The target is a YhbY family RNA-binding protein from a Candidatus Woesearchaeota archaeon.

Target sequence, possibly a single domain: MQKENIDIQVGKNGITPSLIEEIKKHLRAKKDVKVKFLKSFIGDKDRREVAENLNAQLPKKGKLIGNTLMIKN

Starting antibody Fv, numbered sequentially along each chain: VH: EVQLQESGPSLVKPSQTLSLTCSVTGDSITDYLLNWIRKFPGNKLEYMGYIDDDGDTIYNPSLESRISITRDTSKNQYYLQLNSVTTEDTATYFCARFIIDTEYLYWGQGTTLTVSS VL: QAVVTQESALTTSPGETVTLTCRSSTGAITEDYIVNWVQEKPDHLFTGLIGGTSNRSPGVPARFSGSLIGDKAALTITGAQTEDEAIYFCALLHNDDSVFGGGTKLTVL

In silico complex, binder last:
Amino acid sequence: MQKENIDIQVGKNGITPSLIEEIKKHLRAKKDVKVKFLKSFIGDKDRREVAENLNAQLPKKGKLIGNTLMIKN
Amino acid sequence: EVQLQESGPSLVKPSQTLSLTCSVTGDSITDYLLNWIRKFPGNKLEYMGYIDDDGDTIYNPSLESRISITRDTSKNQYYLQLNSVTTEDTATYFCARFIIDTEYLYWGQGTTLTVSS
Amino acid sequence: QAVVTQESALTTSPGETVTLTCRSSTGAITEDYIVNWVQEKPDHLFTGLIGGTSNRSPGVPARFSGSLIGDKAALTITGAQTEDEAIYFCALLHNDDSVFGGGTKLTVL
């Protein structure tokens, strides 16, 4: 069975409700999602806190590595 | 086949700077997390830090004041610099490539470095 | 910083099943951890066996499997071979904080 990987970048617009719904849609479709927090978004933010907050809004928790949240379905 | 090879001095005096090179063949370094790991006498392993695909670095907090990891993508090499070494920095040093998508860690061959007067 | 604990030594015999464990001082090892298992052979040769908790690296024999069991990560060798005598390290990455365990020396008869 072939599993698609979806790359999503979070830029200056940040984590919006539409972005969260896009992630959820791909997860419902059984796709792996890689969410990268770009420098324009992350800036001085605590990336661990950002990832924790995003994970709380998702049906499946991702794994944080650097500025990338890996969500494997 | 991808290969990682460490190179540098085998002996450094206390208070000097340790400098090591990892040469990578068979694949580009630009798409991976590029790690330095060391093994102390007595079989203890320590993550030192990595440089990511954007060139940003993440360091072990215990080393943060002394460590620098850099890369040269045109030479397909990345580097470790550790300042103000002591005898406690005597170890075998490994470069290691971590692939985010597969979560596999691929190890270099290791190079032993002794810090001694 | 987390302390990652492994059995210091285990002994098994050829053909037996043996399970090595890996525990974090900060709590249960859950699915938001990245768990790697690494084999060190006597010539200081390090080989990645398992990435992502359960994924065998290419070329690794099928007798090696990784899993989460209760609060711990586990490496199971089903039908141990004499060449499996080695030191096995677990490596935990959680919230971009990476720690190695102390290693388990596996003796095969």

All structures and binding effects here are computed predictions, with no experimental measurement behind them.

## Variant 1: heavy-chain Ile29Thr

The heavy-chain Ile29Thr variant is predicted to bind more strongly than the starting design. Neither side chain at this CDR-H1 position keeps contact with the target, and heavy-chain Tyr50 even loses its hydrogen bond to the backbone of target Gly66. The contacts don't explain the gain, but this becomes the working design.

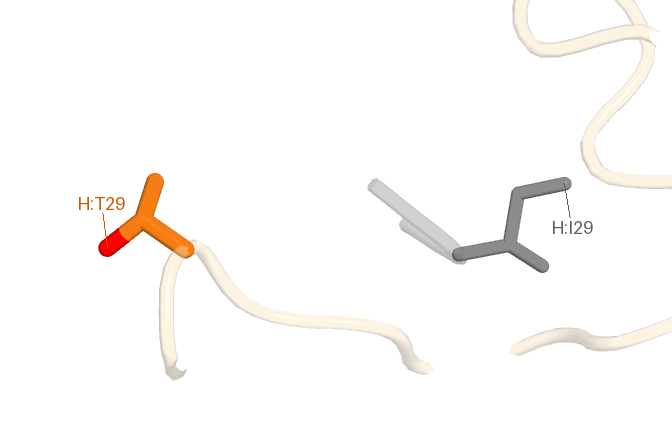
Heavy-chain Ile29Thr, with the old binder overlaid on the new pose, the old side chain gray and the new one orange; target residues, blue in close-ups, are too distant to appear. Only one of the repeated predictions is pictured each time, with dashes for its possible hydrogen bonds; the text goes by what most predictions agree on, which may be fewer bonds.

## Variant 2: heavy-chain Asp56Ser

Versus the working design, heavy-chain Asp56Ser is expected to bind about equally well. In CDR-H2, Asp56 makes a salt bridge with target Lys39 and a hydrogen bond to target Asn67, whereas serine only grazes them. Other contacts rearrange: heavy-chain Asp54, for example, trades its salt bridge with target Lys36 for a backbone hydrogen bond to Lys39. The acid at 56 looks dispensable, though the working design keeps it.

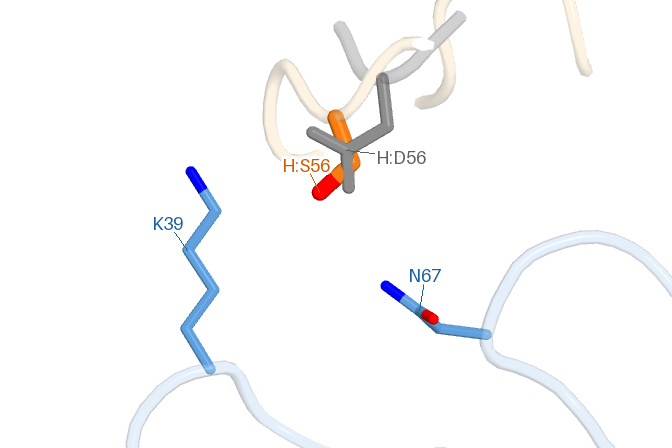
Heavy-chain Asp56Ser with target Lys39 and Asn67.

## Variant 3: light-chain Asp97Glu

Light-chain Asp97Glu has essentially no predicted effect on binding. The replacement lengthens a CDR-L3 side chain by one methylene and preserves its charge. Neither acid holds a contact with the target, which fits the result, and the replacement is not kept.

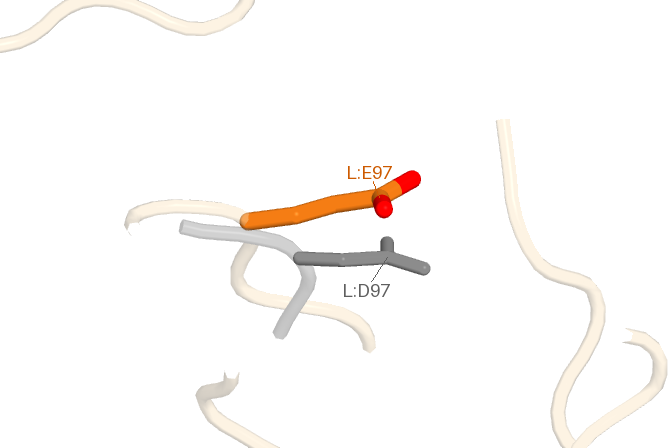
Light-chain Asp97Glu, with no target residue near enough to show.

## Variant 4: heavy-chain Asp56Lys

The heavy-chain Asp56Lys variant is modelled as a weaker binder than the working design. The links to target Lys39 and Asn67 disappear, lysine finds no lasting partner, and the binder shifts on the target. Since serine is tolerated here, the likely problem is the added positive charge near a basic surface. Asp56 stays.

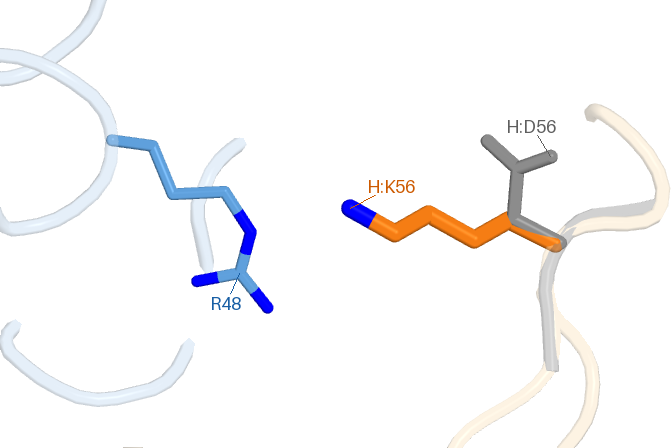
Heavy-chain Asp56Lys with target Arg48, the old binder overlaid on the new pose.

## Variant 5: heavy-chain Asp56Ser, light-chain Asp97Glu

Compared with the working design, heavy-chain Asp56Ser plus light-chain Asp97Glu is predicted to be an equally good binder. Serine again gives up the bonds to target Lys39 and Asn67, while Glu97 just reaches target Arg48. Heavy-chain Tyr50 settles against target Gly66, and light-chain Asn95 gains a backbone hydrogen bond to Arg48. Two individually neutral replacements remain neutral together, and neither is adopted.

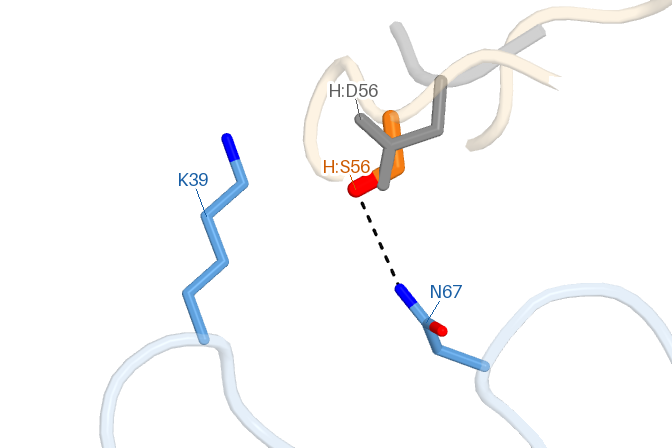
Heavy-chain Asp56Ser in the double variant, with target Lys39 and Asn67.

## Variant 6: light-chain Asn55Phe

Light-chain Asn55Phe is computed to be unfavorable for binding. This CDR-L2 asparagine brushes target Lys72, whereas phenylalanine makes no consistent contact, and heavy-chain Glu103 stops packing against target Lys63. A bulky nonpolar ring may be a poor match for this charged edge of the interface, and the working design keeps Asn55.

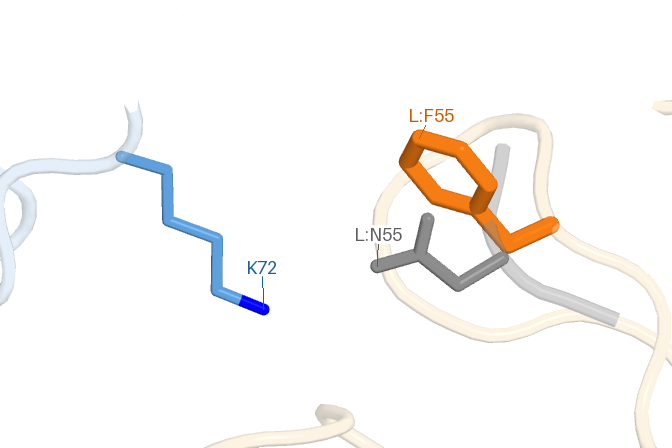
Light-chain Asn55Phe with target Lys72.

## Variant 7: light-chain Gly52Lys

The light-chain Gly52Lys variant is predicted to bind more weakly than the working design. Gly52, also in CDR-L2, lies in light contact with target Lys63. Lysine instead places a positive charge close to target Lys72, so repulsion is the natural inference. The replacement is dropped.

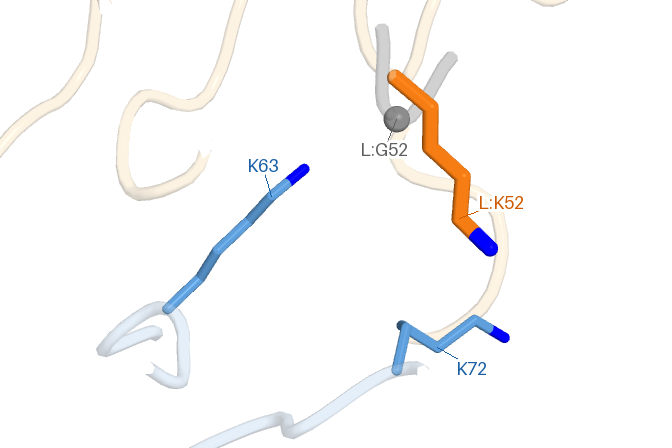
Light-chain Gly52Lys with target Lys63 and Lys72.

## Variant 8: heavy-chain Asp56Leu, light-chain Gly52Glu

Against the working design, heavy-chain Asp56Leu with light-chain Gly52Glu comes out about level in predicted binding. Leucine exchanges the polar bonds to target Lys39 and Asn67 for packing against target Arg47 and Gly66. Glu52 forms a salt bridge with target Lys72, and heavy-chain Tyr50 recovers its hydrogen bond to the Gly66 backbone.

An acid seems to suit light-chain position 52 better than a base, but gains and losses could be cancelling within this pair. Neither replacement is carried forward.

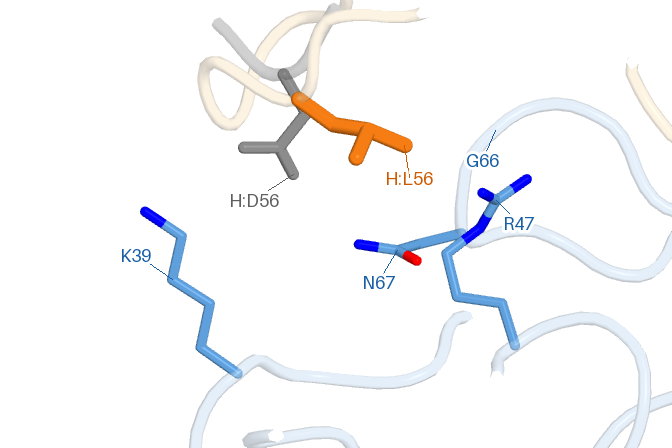
Heavy-chain Asp56Leu with target Lys39, Arg47, Gly66 and Asn67.

## Variant 9: light-chain Asp32Ser and His94Tyr

Together, light-chain Asp32Ser and His94Tyr have an unfavorable predicted effect. In CDR-L1, Asp32 rests against target Lys61, while serine only skims target Lys63. In CDR-L3, Tyr94 packs against target Arg48 where histidine had no stable contact. However, light-chain Asn95 loses its own packing on Arg48, as does heavy-chain Ile58 on target Arg47. The new aromatic contact apparently fails to cover the losses, though the blame can't be divided from this variant. Both are discarded.

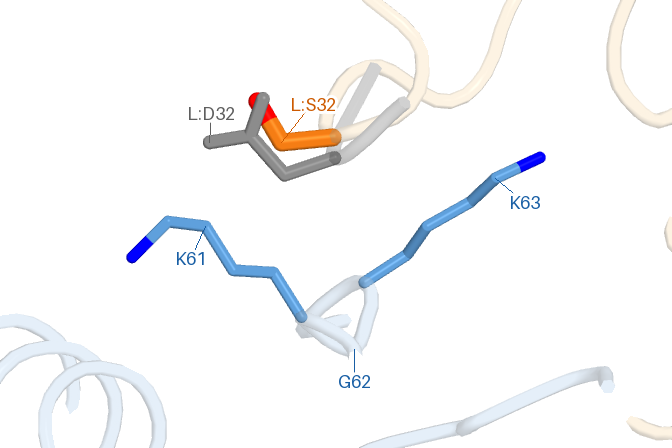
Light-chain Asp32Ser with target Lys61, Gly62 and Lys63.

## Variant 10: light-chain Asn95Gln

The light-chain Asn95Gln variant is much the same as the working design in modelled binding. Both amides lie against target Arg48, so the extra length at this CDR-L3 position seems to be accommodated without adding anything. Asn95 remains.

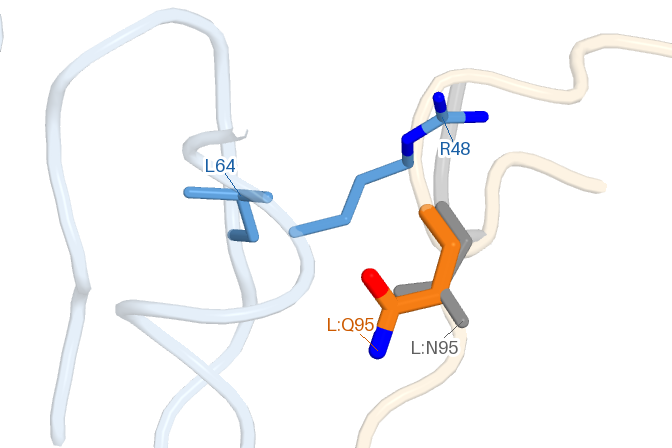
Light-chain Asn95Gln with target Arg48 and Leu64.

## Variant 11: heavy-chain Tyr50Phe

Versus the working design, heavy-chain Tyr50Phe is expected to be an equally good binder. This CDR-H2 tyrosine makes only glancing contact with target Arg47 and Gly66, and phenylalanine sits more closely on Gly66. The tyrosine's hydrogen bond is already absent from the working design, which may be why removing the hydroxyl matters so little. Tyr50 is retained.

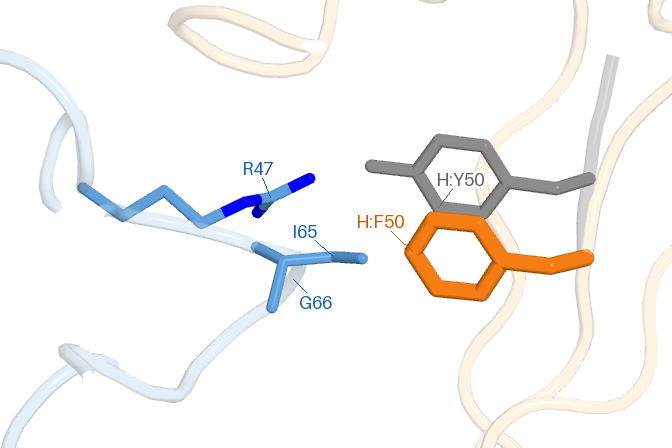
Heavy-chain Tyr50Phe with target Arg47, Ile65 and Gly66.

## Variant 12: heavy-chain Ile58Val, light-chain Asn95Asp

Heavy-chain Ile58Val with light-chain Asn95Asp has no appreciable computed effect. The shorter valine in CDR-H2 loses most of isoleucine's contact with target Arg47. Asp95 forms a salt bridge with Arg47 in place of packing on target Arg48, light-chain Asp96 switches its bridge from Arg47 to Arg48, and light-chain Asp97 joins it there. On target Ile65, heavy-chain Glu103 gains packing and heavy-chain Leu33 loses it.

Extra salt bridges need not pay off, since pairing charges costs some of their hydration, and lost packing may also offset them here. The working design is unchanged.

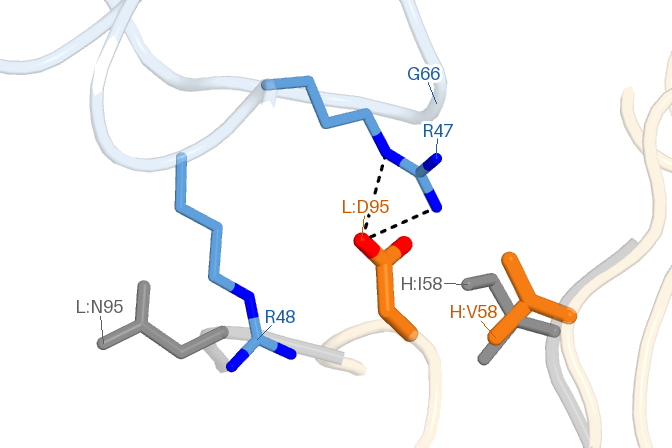
Light-chain Asn95Asp and heavy-chain Ile58Val with target Arg47, Arg48 and Gly66, the old binder overlaid on the new pose.

## Variant 13: heavy-chain Phe98Leu, light-chain Asp97Glu

The variant with heavy-chain Phe98Leu and light-chain Asp97Glu is predicted to be a far stronger binder than the working design. Phe98 in CDR-H3 packs against target Ile65, which leucine hardly reaches, and light-chain position 97 still has no steady partner. The new contacts appear in CDR-H2: heavy-chain Asp52 forms a salt bridge with target Arg47, while heavy-chain Asp54 packs against target Lys39 and hydrogen-bonds to target Asn67. Heavy-chain Ile58 loses its packing on Arg47.

Perhaps the smaller leucine lets the acidic loop seat better. Asp97Glu alone is neutral, but Phe98Leu is never tried alone, so the gain belongs to the pair. Both enter the working design.

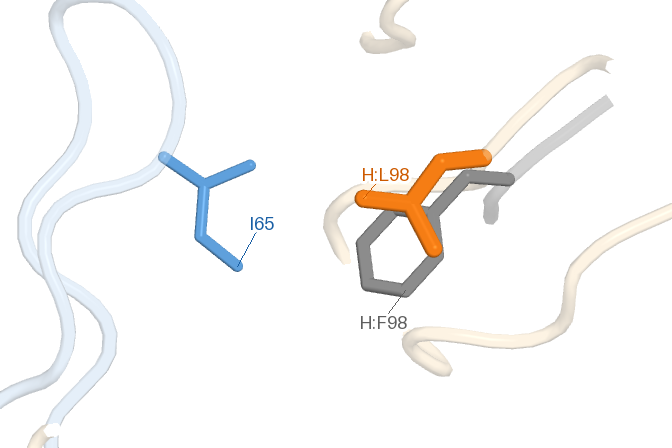
Heavy-chain Phe98Leu with target Ile65.

## Variant 14: light-chain Asp32Gly

Relative to the updated working design, light-chain Asp32Gly is expected to be the weaker binder. Aspartate packs and forms a salt bridge with target Lys61, whereas glycine merely brushes target Lys63. Two backbone hydrogen bonds appear elsewhere, but the losses include the bonds from heavy-chain Asp54 to target Asn67 and from heavy-chain Asp56 to target Arg47. Together with variant 9, this suggests that the aspartate facing Lys61 matters, and it stays.

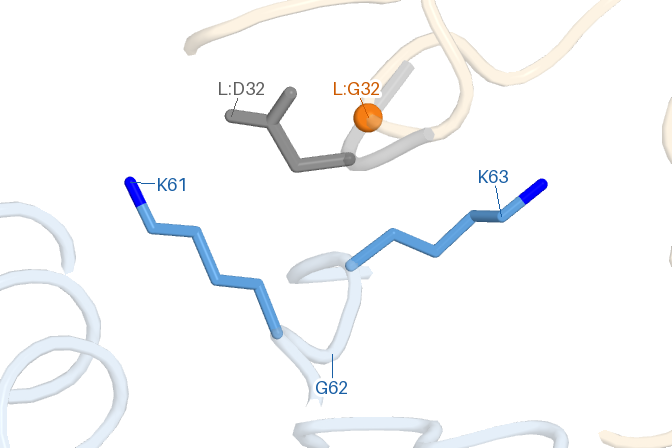
Light-chain Asp32Gly with target Lys61, Gly62 and Lys63.

## Variant 15: heavy-chain Ile58Tyr

Heavy-chain Ile58Tyr is unfavorable for predicted binding. Both side chains only graze target Arg47, but heavy-chain Asp52 and Asp54 lose the very contacts they gain in variant 13. The larger ring plausibly disturbs how CDR-H2 sits, and Ile58 is kept.

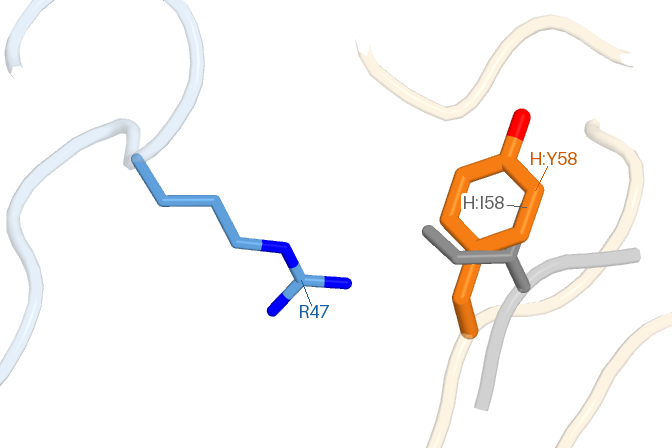
Heavy-chain Ile58Tyr with target Arg47.

## Variant 16: heavy-chain Leu33Ile and Asp101Ser

The heavy-chain Leu33Ile and Asp101Ser variant is modelled as a far weaker binder than the working design. Beforehand, Leu33 in CDR-H1 packs against target Ile65, and Asp101 in CDR-H3 makes a salt bridge with target Lys34 and a backbone hydrogen bond to target Lys72. The variant cannot be placed reliably on the target, so its contacts are unknown. The lost charge, the altered branching or both could be responsible, and neither replacement is kept.

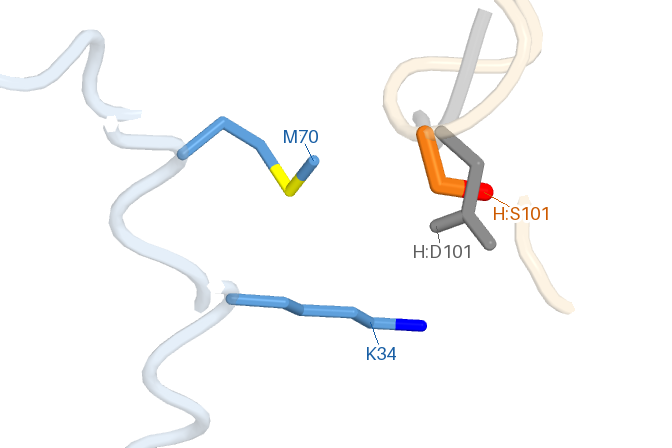
Heavy-chain Asp101Ser with target Lys34 and Met70, the variant overlaid on the earlier design's pose.

## Variant 17: light-chain Ile34Val

Versus the working design, light-chain Ile34Val is predicted to be the stronger binder. Valine preserves this CDR-L1 position's packing against target Lys63 and Ile65 with one carbon fewer. Nearby, light-chain Glu31 gains packing on target Lys61 and a hydrogen bond to its backbone, suggesting that the trim lets the loop fit more closely. The replacement is adopted.

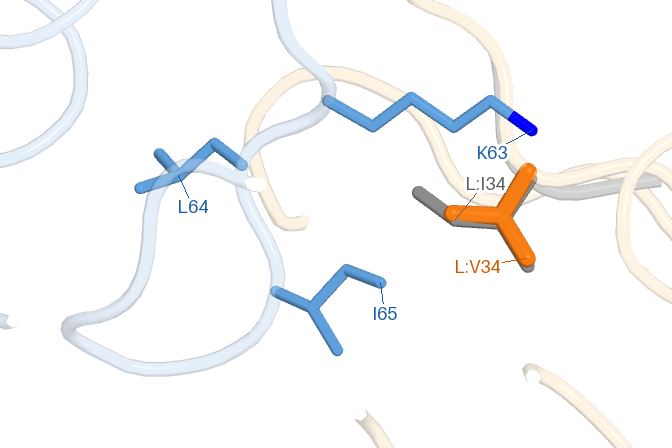
Light-chain Ile34Val with target Lys63, Leu64 and Ile65.

## The final design

The best design overall is variant 17, carrying heavy-chain Ile29Thr and Phe98Leu with light-chain Ile34Val and Asp97Glu. It is predicted to bind far better than the start, and its interface is modelled with confidence.

Final sequence: VH: EVQLQESGPSLVKPSQTLSLTCSVTGDSTTDYLLNWIRKFPGNKLEYMGYIDDDGDTIYNPSLESRISITRDTSKNQYYLQLNSVTTEDTATYFCARLIIDTEYLYWGQGTTLTVSS VL: QAVVTQESALTTSPGETVTLTCRSSTGAITEDYVVNWVQEKPDHLFTGLIGGTSNRSPGVPARFSGSLIGDKAALTITGAQTEDEAIYFCALLHNDESVFGGGTKLTVL

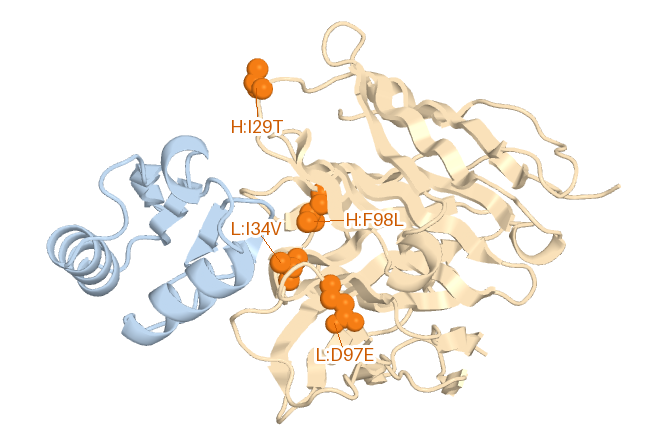
The final complex, with the target pale blue, the binder pale orange and side chains that differ from the start as orange spheres.

## What this target wants

The predictions favor acidic side chains around a compact nonpolar center. On the heavy chain, Asp31 and Asp101 pair with target Lys34, Glu103 with target Lys63 and Lys72, and Asp52, Asp53, Asp54 and Asp56 with the patch formed by target Lys36, Lys39 and Arg47. On the light chain, Glu31 and Asp32 meet target Lys60 and Lys61, while Asn95 and Asp96 cover target Arg47 and Arg48. These acids are not equally important: light-chain Asp32 looks worth protecting, whereas heavy-chain Asp56 can give way to serine in the earlier working design.

At the center, the models favor modest aliphatic side chains. Heavy-chain Leu33 and Ile100 and light-chain Val34 surround target Ile65, with Ile100 also reaching target Thr68 and Met70. Smaller residues do well at light-chain position 34 and, alongside light-chain Asp97Glu, at heavy-chain position 98. Threonine is also favored at heavy-chain position 29, for no reason visible in the contacts.

The predictions argue against lysine at heavy-chain 56 or light-chain 52, aromatic bulk at heavy-chain 58 or light-chain 55, and especially heavy-chain Leu33Ile combined with Asp101Ser. Adding further acids brings no net predicted gain in the combinations tried, so the favored approach is to help the existing ones sit well.